# A helical minibinder against a Synechococcus DUF7734 protein

Target, a DUF7734 domain-containing protein from an unclassified Synechococcus: MVSELLDRLEEISRSRPDRVLRLTGDLPGDSGMEPFELLIFRGFSSSVSHPTGFDPDQPALPESARLEAAELLQGPLNPAAEQRLAGPMEPQLLLDPARWG

Starting binder, 87 residues: MKEEEKKKRRKKFKKLFRELNKALQKIFKSSSVDEELIAKFLERMNKVVEAINEKAEDEEEKEELYPLIEFFLFIFETAIIRKKESQ

The target site centred on strands exposing Leu39, Phe41, Phe44 and serines 45 to 47, followed by a loop carrying Val48, Pro51 and Phe54. The binder's first helix ran from target Phe44 toward that loop, while its third lay across target Phe41, Leu39 and Val48.

Every structure and outcome here was computed, and none was measured at the bench. Each variant was built on the baseline, meaning the best design up to that point.

## The aromatic side chains of helices 1 and 3

The variant combining lysine 14 to threonine, phenylalanine 28 to leucine and phenylalanine 74 to tyrosine was predicted to bind more tightly than the start, and became the baseline. Thr14 removed a positive charge near target Arg14, plausibly easing repulsion. Leu28 kept target Pro51 but exchanged Val48 and Ser49 for Ser47 and His50. Tyr74 retained the old ring's packing against target Leu39, Leu77 and Pro79. No single substitution could be credited.

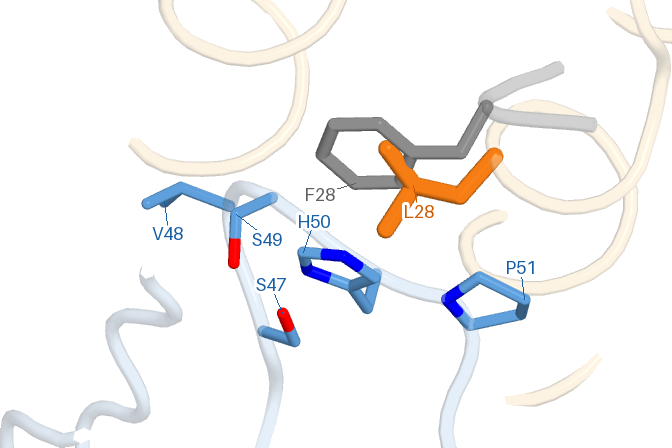
Phenylalanine 28 to leucine beside target Ser47 through Pro51, with the old side chain gray, the new one orange and target residues blue. Only one of the repeated predictions is pictured each time, with dashes for its possible hydrogen bonds; the description keeps to bonds found in a majority of the models.

Introducing phenylalanine 17 to asparagine, phenylalanine 71 to methionine and threonine 78 to asparagine sharply lowered predicted affinity. Asn17 traded packing on target Phe44 for hydrogen bonds to the Ser45 backbone and Ser46, which binder Asn21 lost as the pose shifted. Met71 let go of target Leu39, and Asn78 of Val48. The new polar contacts apparently could not replace the lost packing.

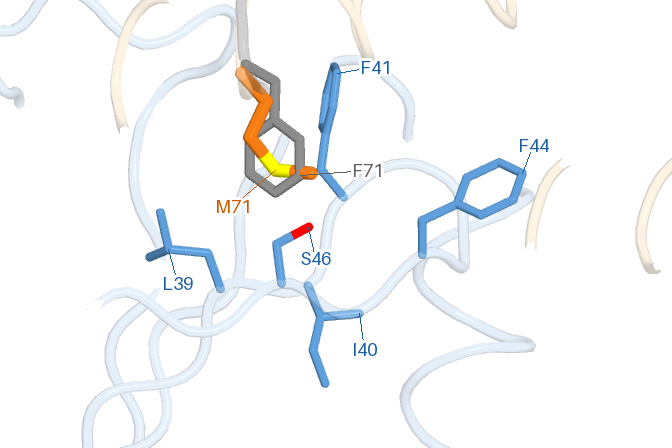
Phenylalanine 71 to methionine, with target Leu39, Phe41, Phe44 and Ser46.

For phenylalanine 17 to valine, lysine 26 to methionine and phenylalanine 72 to aspartate, the affinity prediction pointed steeply down. The binder could not be placed reliably, leaving no new contacts to interpret. Both phenylalanines had rested against target Phe44, so a small side chain and a carboxylate probably made poor partners for that ring.

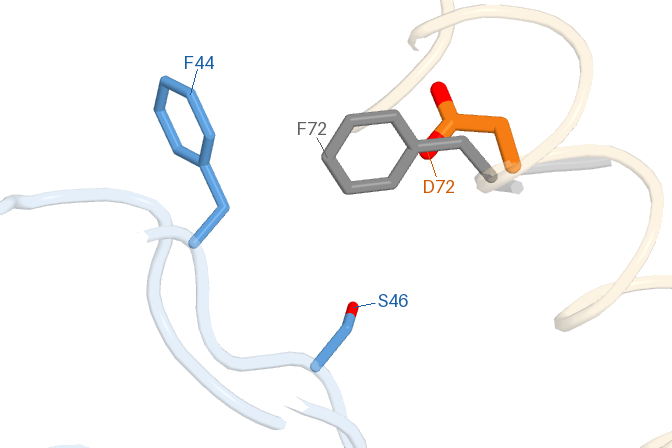
Phenylalanine 72 to aspartate near target Phe44 and Ser46.

The variant with lysine 22 to glutamate, leucine 28 to histidine and phenylalanine 71 to isoleucine was expected to bind far less tightly than the baseline. Glu22 lost the lysine's contact with target Phe54, and His28 lay against target Ser49 alone, although Ile71 still reached Leu39 and Phe41. The binder shifted, pulling its Phe17 off target Phe44 and its Asn21 off the serines, which suggested trouble along helix 1.

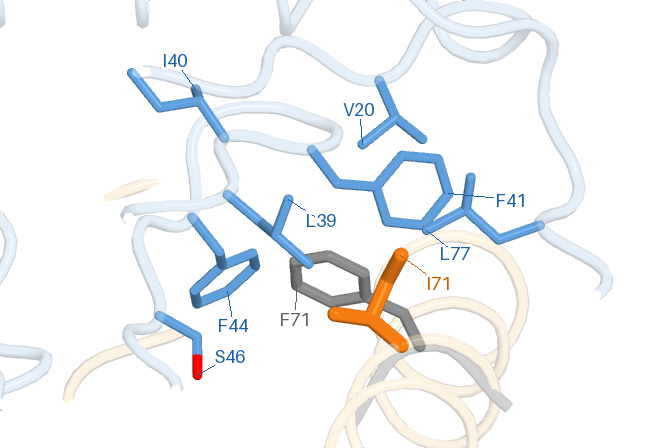
Phenylalanine 71 to isoleucine among target Leu39, Phe41, Phe44 and Leu77.

Introducing phenylalanine 17 to proline, lysine 26 to valine and isoleucine 75 to leucine greatly reduced computed affinity. No dependable binding arrangement emerged. Proline removed a ring from target Phe44 and may have distorted helix 1, but the change at binder position 75, previously against target Leu39, Ser46 and Val48, could also have contributed.

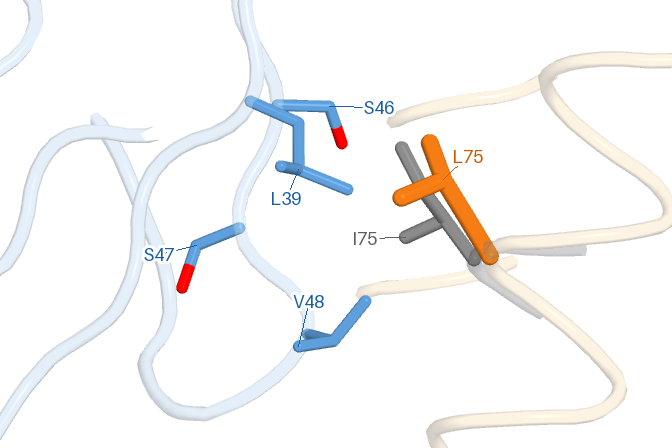
Isoleucine 75 to leucine beside target Leu39, Ser46 and Val48.

## The serine strand and its flanks

With leucine 24 to lysine, leucine 28 to valine and leucine 68 to methionine, predicted affinity went down. Lys24 hydrogen-bonded to target Ser46 and the Ser47 backbone, where leucine had only grazed Ser46. However, Val28 lost target Pro51, Met68 left Phe41 and Arg42, and binder Phe17 moved from target Phe44 to Phe54. The added hydrogen bonds seemingly did not pay for this rearrangement.

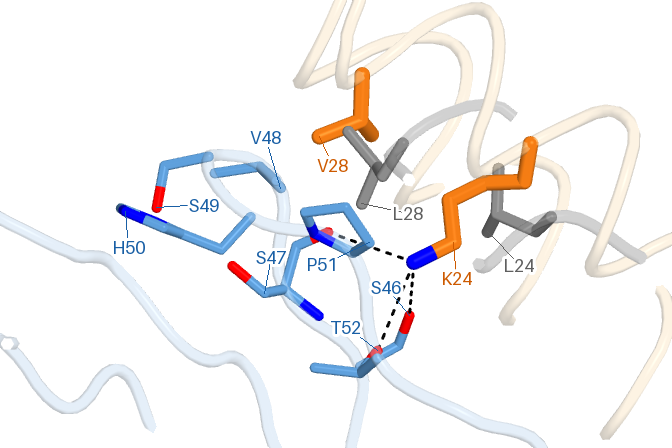
Leucine 28 to valine and leucine 24 to lysine along target Ser46 through Thr52.

The variant pairing threonine 14 to glutamate with asparagine 21 to aspartate was modelled as binding less tightly. Glu14 lost a glancing contact with target Phe44. Asp21 kept the hydrogen bond to target Ser46 but lost the one to the Ser45 backbone, perhaps because an amide can donate a hydrogen bond and a carboxylate cannot.

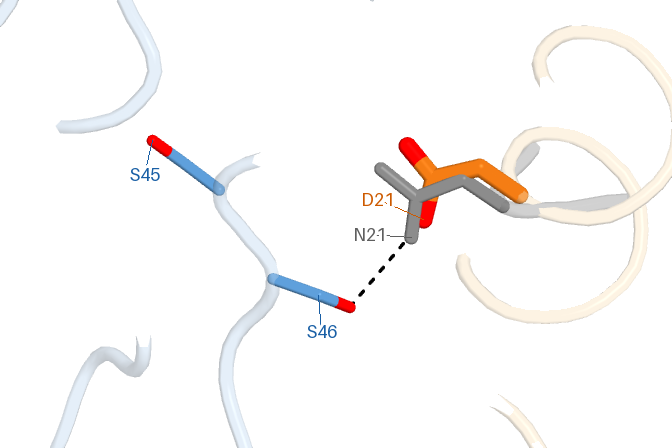
Asparagine 21 to aspartate opposite target Ser45 and Ser46.

Introducing leucine 68 to isoleucine and alanine 79 to valine raised predicted affinity, and both were carried forward. Ile68 kept target Arg42 and Phe44 while giving up Phe41. Val79 reached target Val48, where alanine had made no steady contact, and binder Gln25 gained a hydrogen bond to the target Ser47 backbone. Better coverage around Val48 was a plausible explanation, though neither substitution was tested alone.

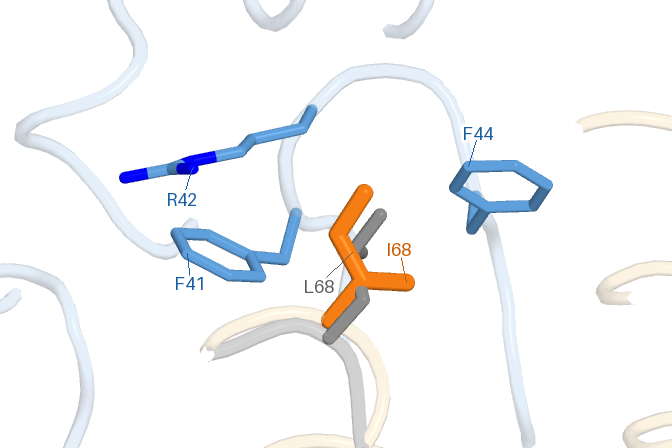
Leucine 68 to isoleucine beside target Phe41, Arg42 and Phe44.

## The face of helix 3

For threonine 14 to tyrosine, isoleucine 68 to leucine and isoleucine 75 to tyrosine, computed affinity fell steeply. The binder no longer had a credible docked position. Leucine had already been accommodated at 68, so suspicion fell on the tyrosines, which may have crowded target Phe44 from position 14, or Leu39, Ser46 and Val48 from position 75.

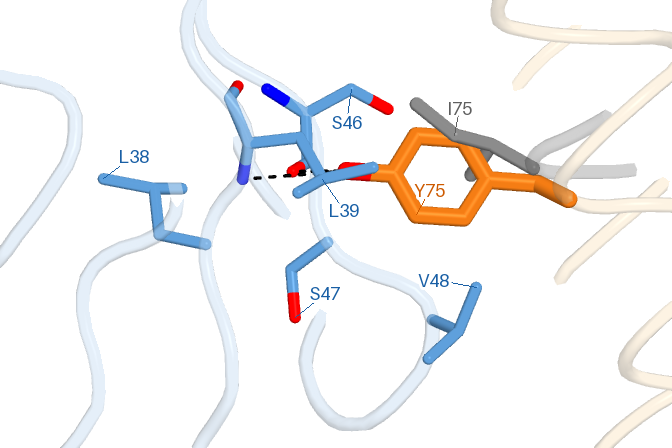
Isoleucine 75 to tyrosine, with target Leu39, Ser46 and Val48.

The variant carrying proline 67 to alanine, isoleucine 68 to histidine and phenylalanine 72 to tyrosine was predicted to bind much more weakly. Ala67 lost target Arg42 and Pro76, His68 exchanged Arg42 for Phe41, and Tyr72 only brushed Phe44 and Ser46. Binder Glu64 gained a salt bridge to target Arg42, but this apparently could not offset looser packing and the loss of binder Asn21's bond to target Ser45.

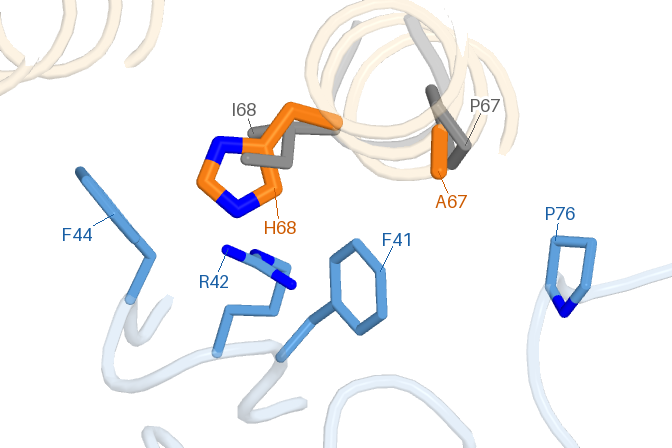
Isoleucine 68 to histidine and proline 67 to alanine near target Phe41, Arg42, Phe44 and Pro76.

Introducing isoleucine 68 to glutamine and tyrosine 74 to glutamine cut modelled affinity severely. Gln68 gained a hydrogen bond to the target Phe41 backbone but left Arg42. Gln74 lost the tyrosine's packing on target Leu39 and its hydrogen bond to Glu82. Flexible amides probably covered these largely nonpolar patches poorly.

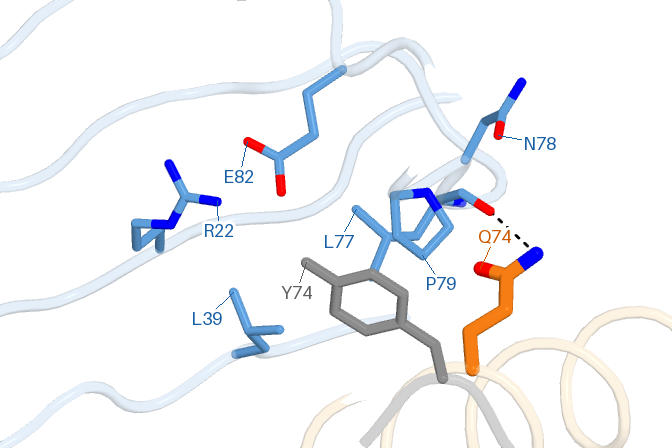
Tyrosine 74 to glutamine among target Leu39, Leu77, Pro79 and Glu82.

With phenylalanine 17 to tyrosine, proline 67 to tryptophan and valine 79 to methionine, the affinity prediction dropped far below the baseline. Tyr17 still met target Phe44, but Trp67 lost Arg42, and Met79 abandoned Val48 to skim Ser47. Each side chain had grown without finding a firm new partner, suggesting a poorer fit.

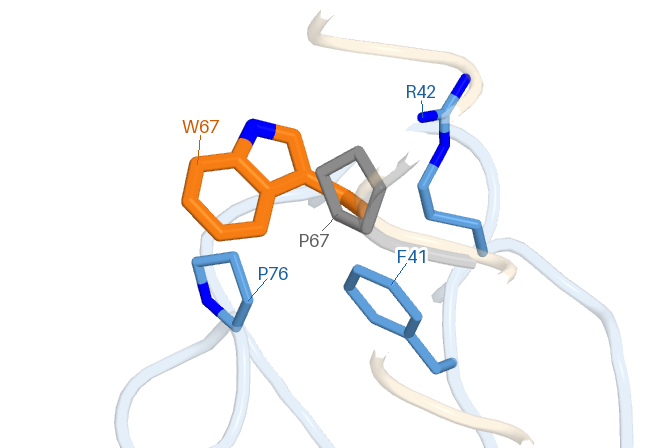
Proline 67 to tryptophan beside target Phe41, Arg42 and Pro76.

## The Val48 loop and the Arg42 edge

The variant with lysine 29 to alanine, alanine 39 to glycine and isoleucine 75 to valine was expected to bind more tightly, and became the baseline. Ala29 kept target Pro51 but lost Phe54, while Val75 kept target Ser46 and Val48 but lost Leu39. Binder position 39, in helix 2, had no steady target contact before or after. The contacts did not explain the gain.

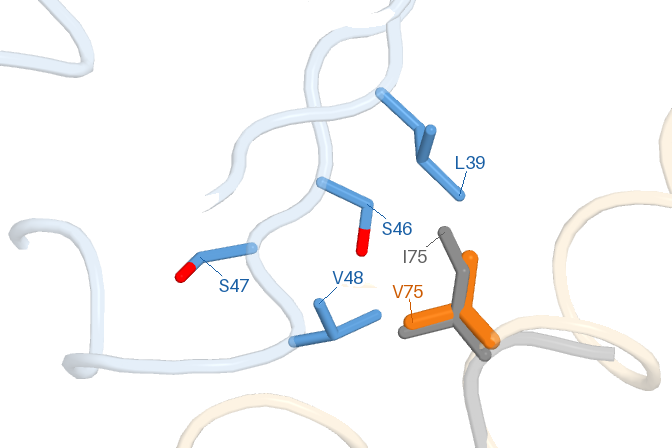
Isoleucine 75 to valine near target Leu39, Ser46 and Val48.

Introducing leucine 28 to methionine, phenylalanine 71 to leucine and arginine 82 to aspartate greatly lowered predicted affinity. Met28 lost target Ser47 and Ser49, and Leu71 lost Ser46. Asp82 gave up the salt bridge to target Glu37, replacing a complementary charge with a like one. Binder Asn21 also lost its bond to the target Ser45 backbone, so several causes were possible.

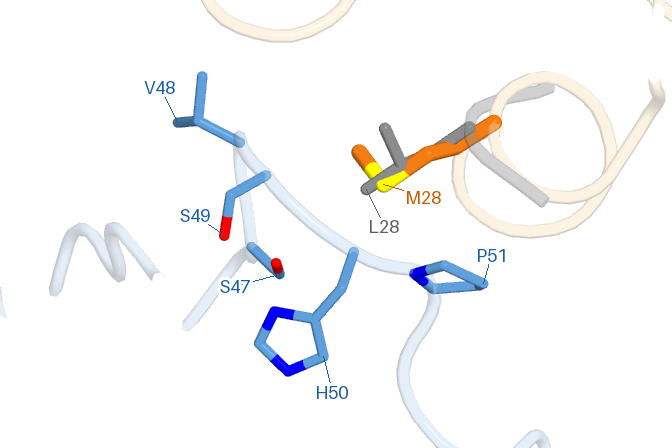
Leucine 28 to methionine along target Ser47 through Pro51.

For glutamate 36 to lysine, proline 67 to alanine and isoleucine 80 to valine, computed affinity stayed about level, and the baseline stood. Binder positions 36 and 80 made no steady target contact in either form. Ala67 held target Phe41 and Pro76 but lost Arg42. Proline thus looked dispensable, pointing to His68 or Tyr72 as the likelier problem in the earlier Ala67 variant.

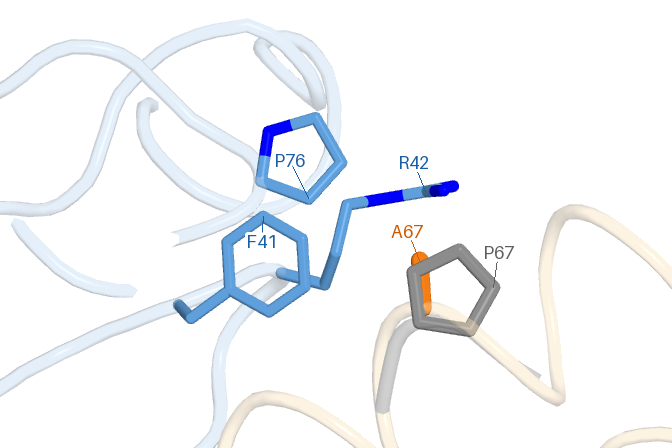
Proline 67 to alanine, with target Phe41, Arg42 and Pro76.

The variant pairing glutamine 25 to leucine with isoleucine 68 to tyrosine was predicted to bind far less tightly. Gln25 had hydrogen-bonded to target Ser46 and the backbone of Ser47 and Thr52. Leu25 lay against target Pro51, Thr52 and Phe54 but could supply none of those bonds. Tyr68 kept target Arg42 and Phe44, making the lost polar network the more likely cause.

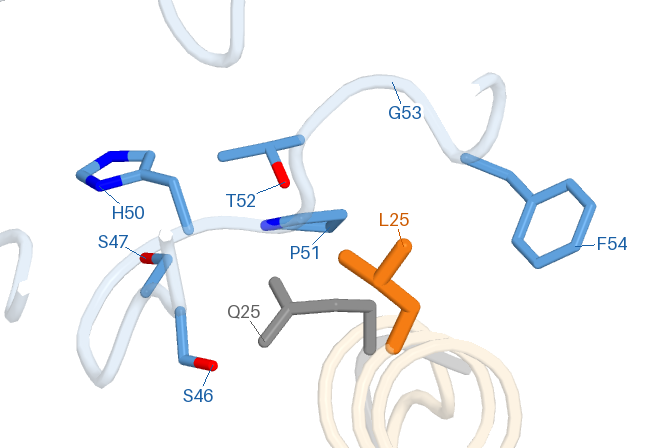
Glutamine 25 to leucine among target Ser46, Ser47, Pro51, Thr52 and Phe54.

Introducing leucine 28 to valine, glutamate 64 to tryptophan and isoleucine 68 to tyrosine left modelled affinity about the same, and none was kept. Val28 lost target Ser47 and Val48, while Trp64 preserved the backbone hydrogen bond to target Arg42 and added packing there and on Pro17. Tyr68 again held its contacts. Its tolerance here strengthened the case against Leu25, although Trp64 might have masked a cost.

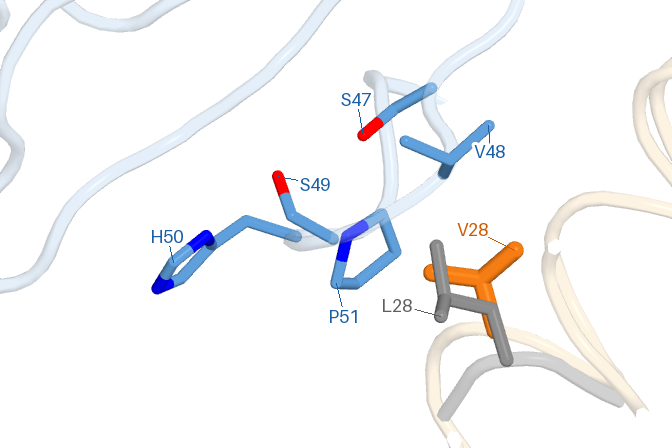
Leucine 28 to valine beside target Ser47 through Pro51.

With valine 75 to isoleucine and valine 79 to alanine, both returns to the starting residues, predicted affinity went down. Ile75 regained target Leu39, but Ala79 scarcely reached Val48, and binder Leu28 lost target Ser49. The valines evidently suited this patch better as a pair, although their separate contributions remained unresolved.

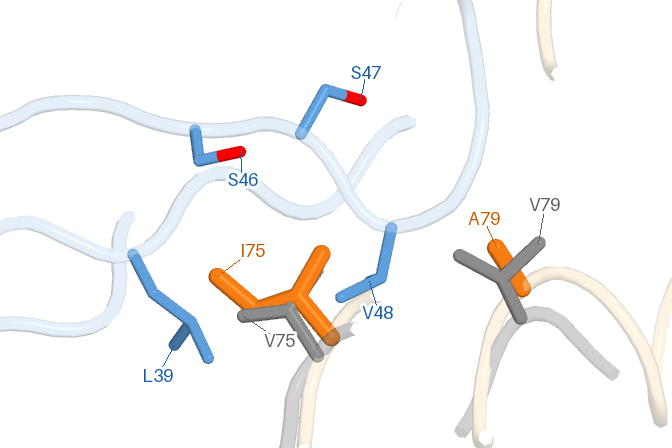
Valine 75 to isoleucine and valine 79 to alanine near target Leu39, Ser46 and Val48.

## The whole interface

The best design overall carried Thr14, Leu28, Ala29, Gly39, Ile68, Tyr74, Val75 and Val79. It had a confidently modelled interface and was predicted to bind far better than the start.

Final binder: MKEEEKKKRRKKFTKLFRELNKALQKILASSSVDEELIGKFLERMNKVVEAINEKAEDEEEKEELYPIIEFFLYVFETVIIRKKESQ

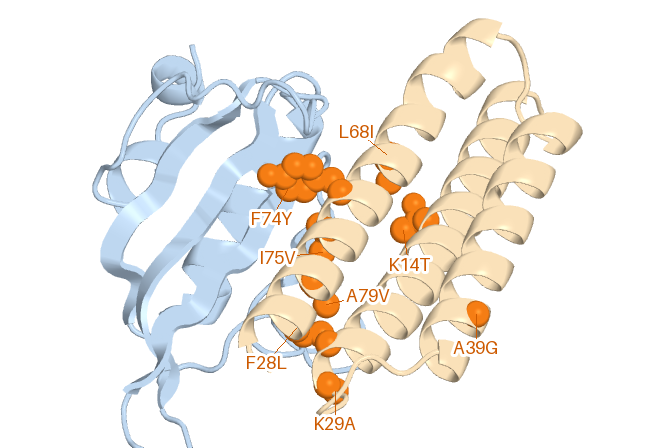
The final complex, with the target pale blue, the binder pale orange and side chains that differ from the start as orange spheres.

The predictions favored a polar centre within a mostly hydrophobic surround. At the centre, the amides of binder Asn21 and Gln25 hydrogen-bonded to the target's serine strand and the Thr52 backbone. Around them, binder Phe17, Ile68 and Phe72 covered target Phe44, and binder Phe71 covered target Leu39 and Phe41. An aromatic residue at 74 reached target Leu77 and Pro79, leucine at 28 fitted the loop, and compact valines at 75 and 79 met target Val48. At the edges, the favored design had a small neutral residue at 14, near target Arg14, and an arginine at 82, opposite target Glu37.

Binder positions 64, 67 and 68 allowed some variation. The predictions disfavored variants that removed the central amides, replaced the phenylalanines at 17, 71 or 72, put proline at 17, or placed bulky side chains at 75 or 79. Because substitutions always came in groups, these preferences were firmer as a pattern than at any single position.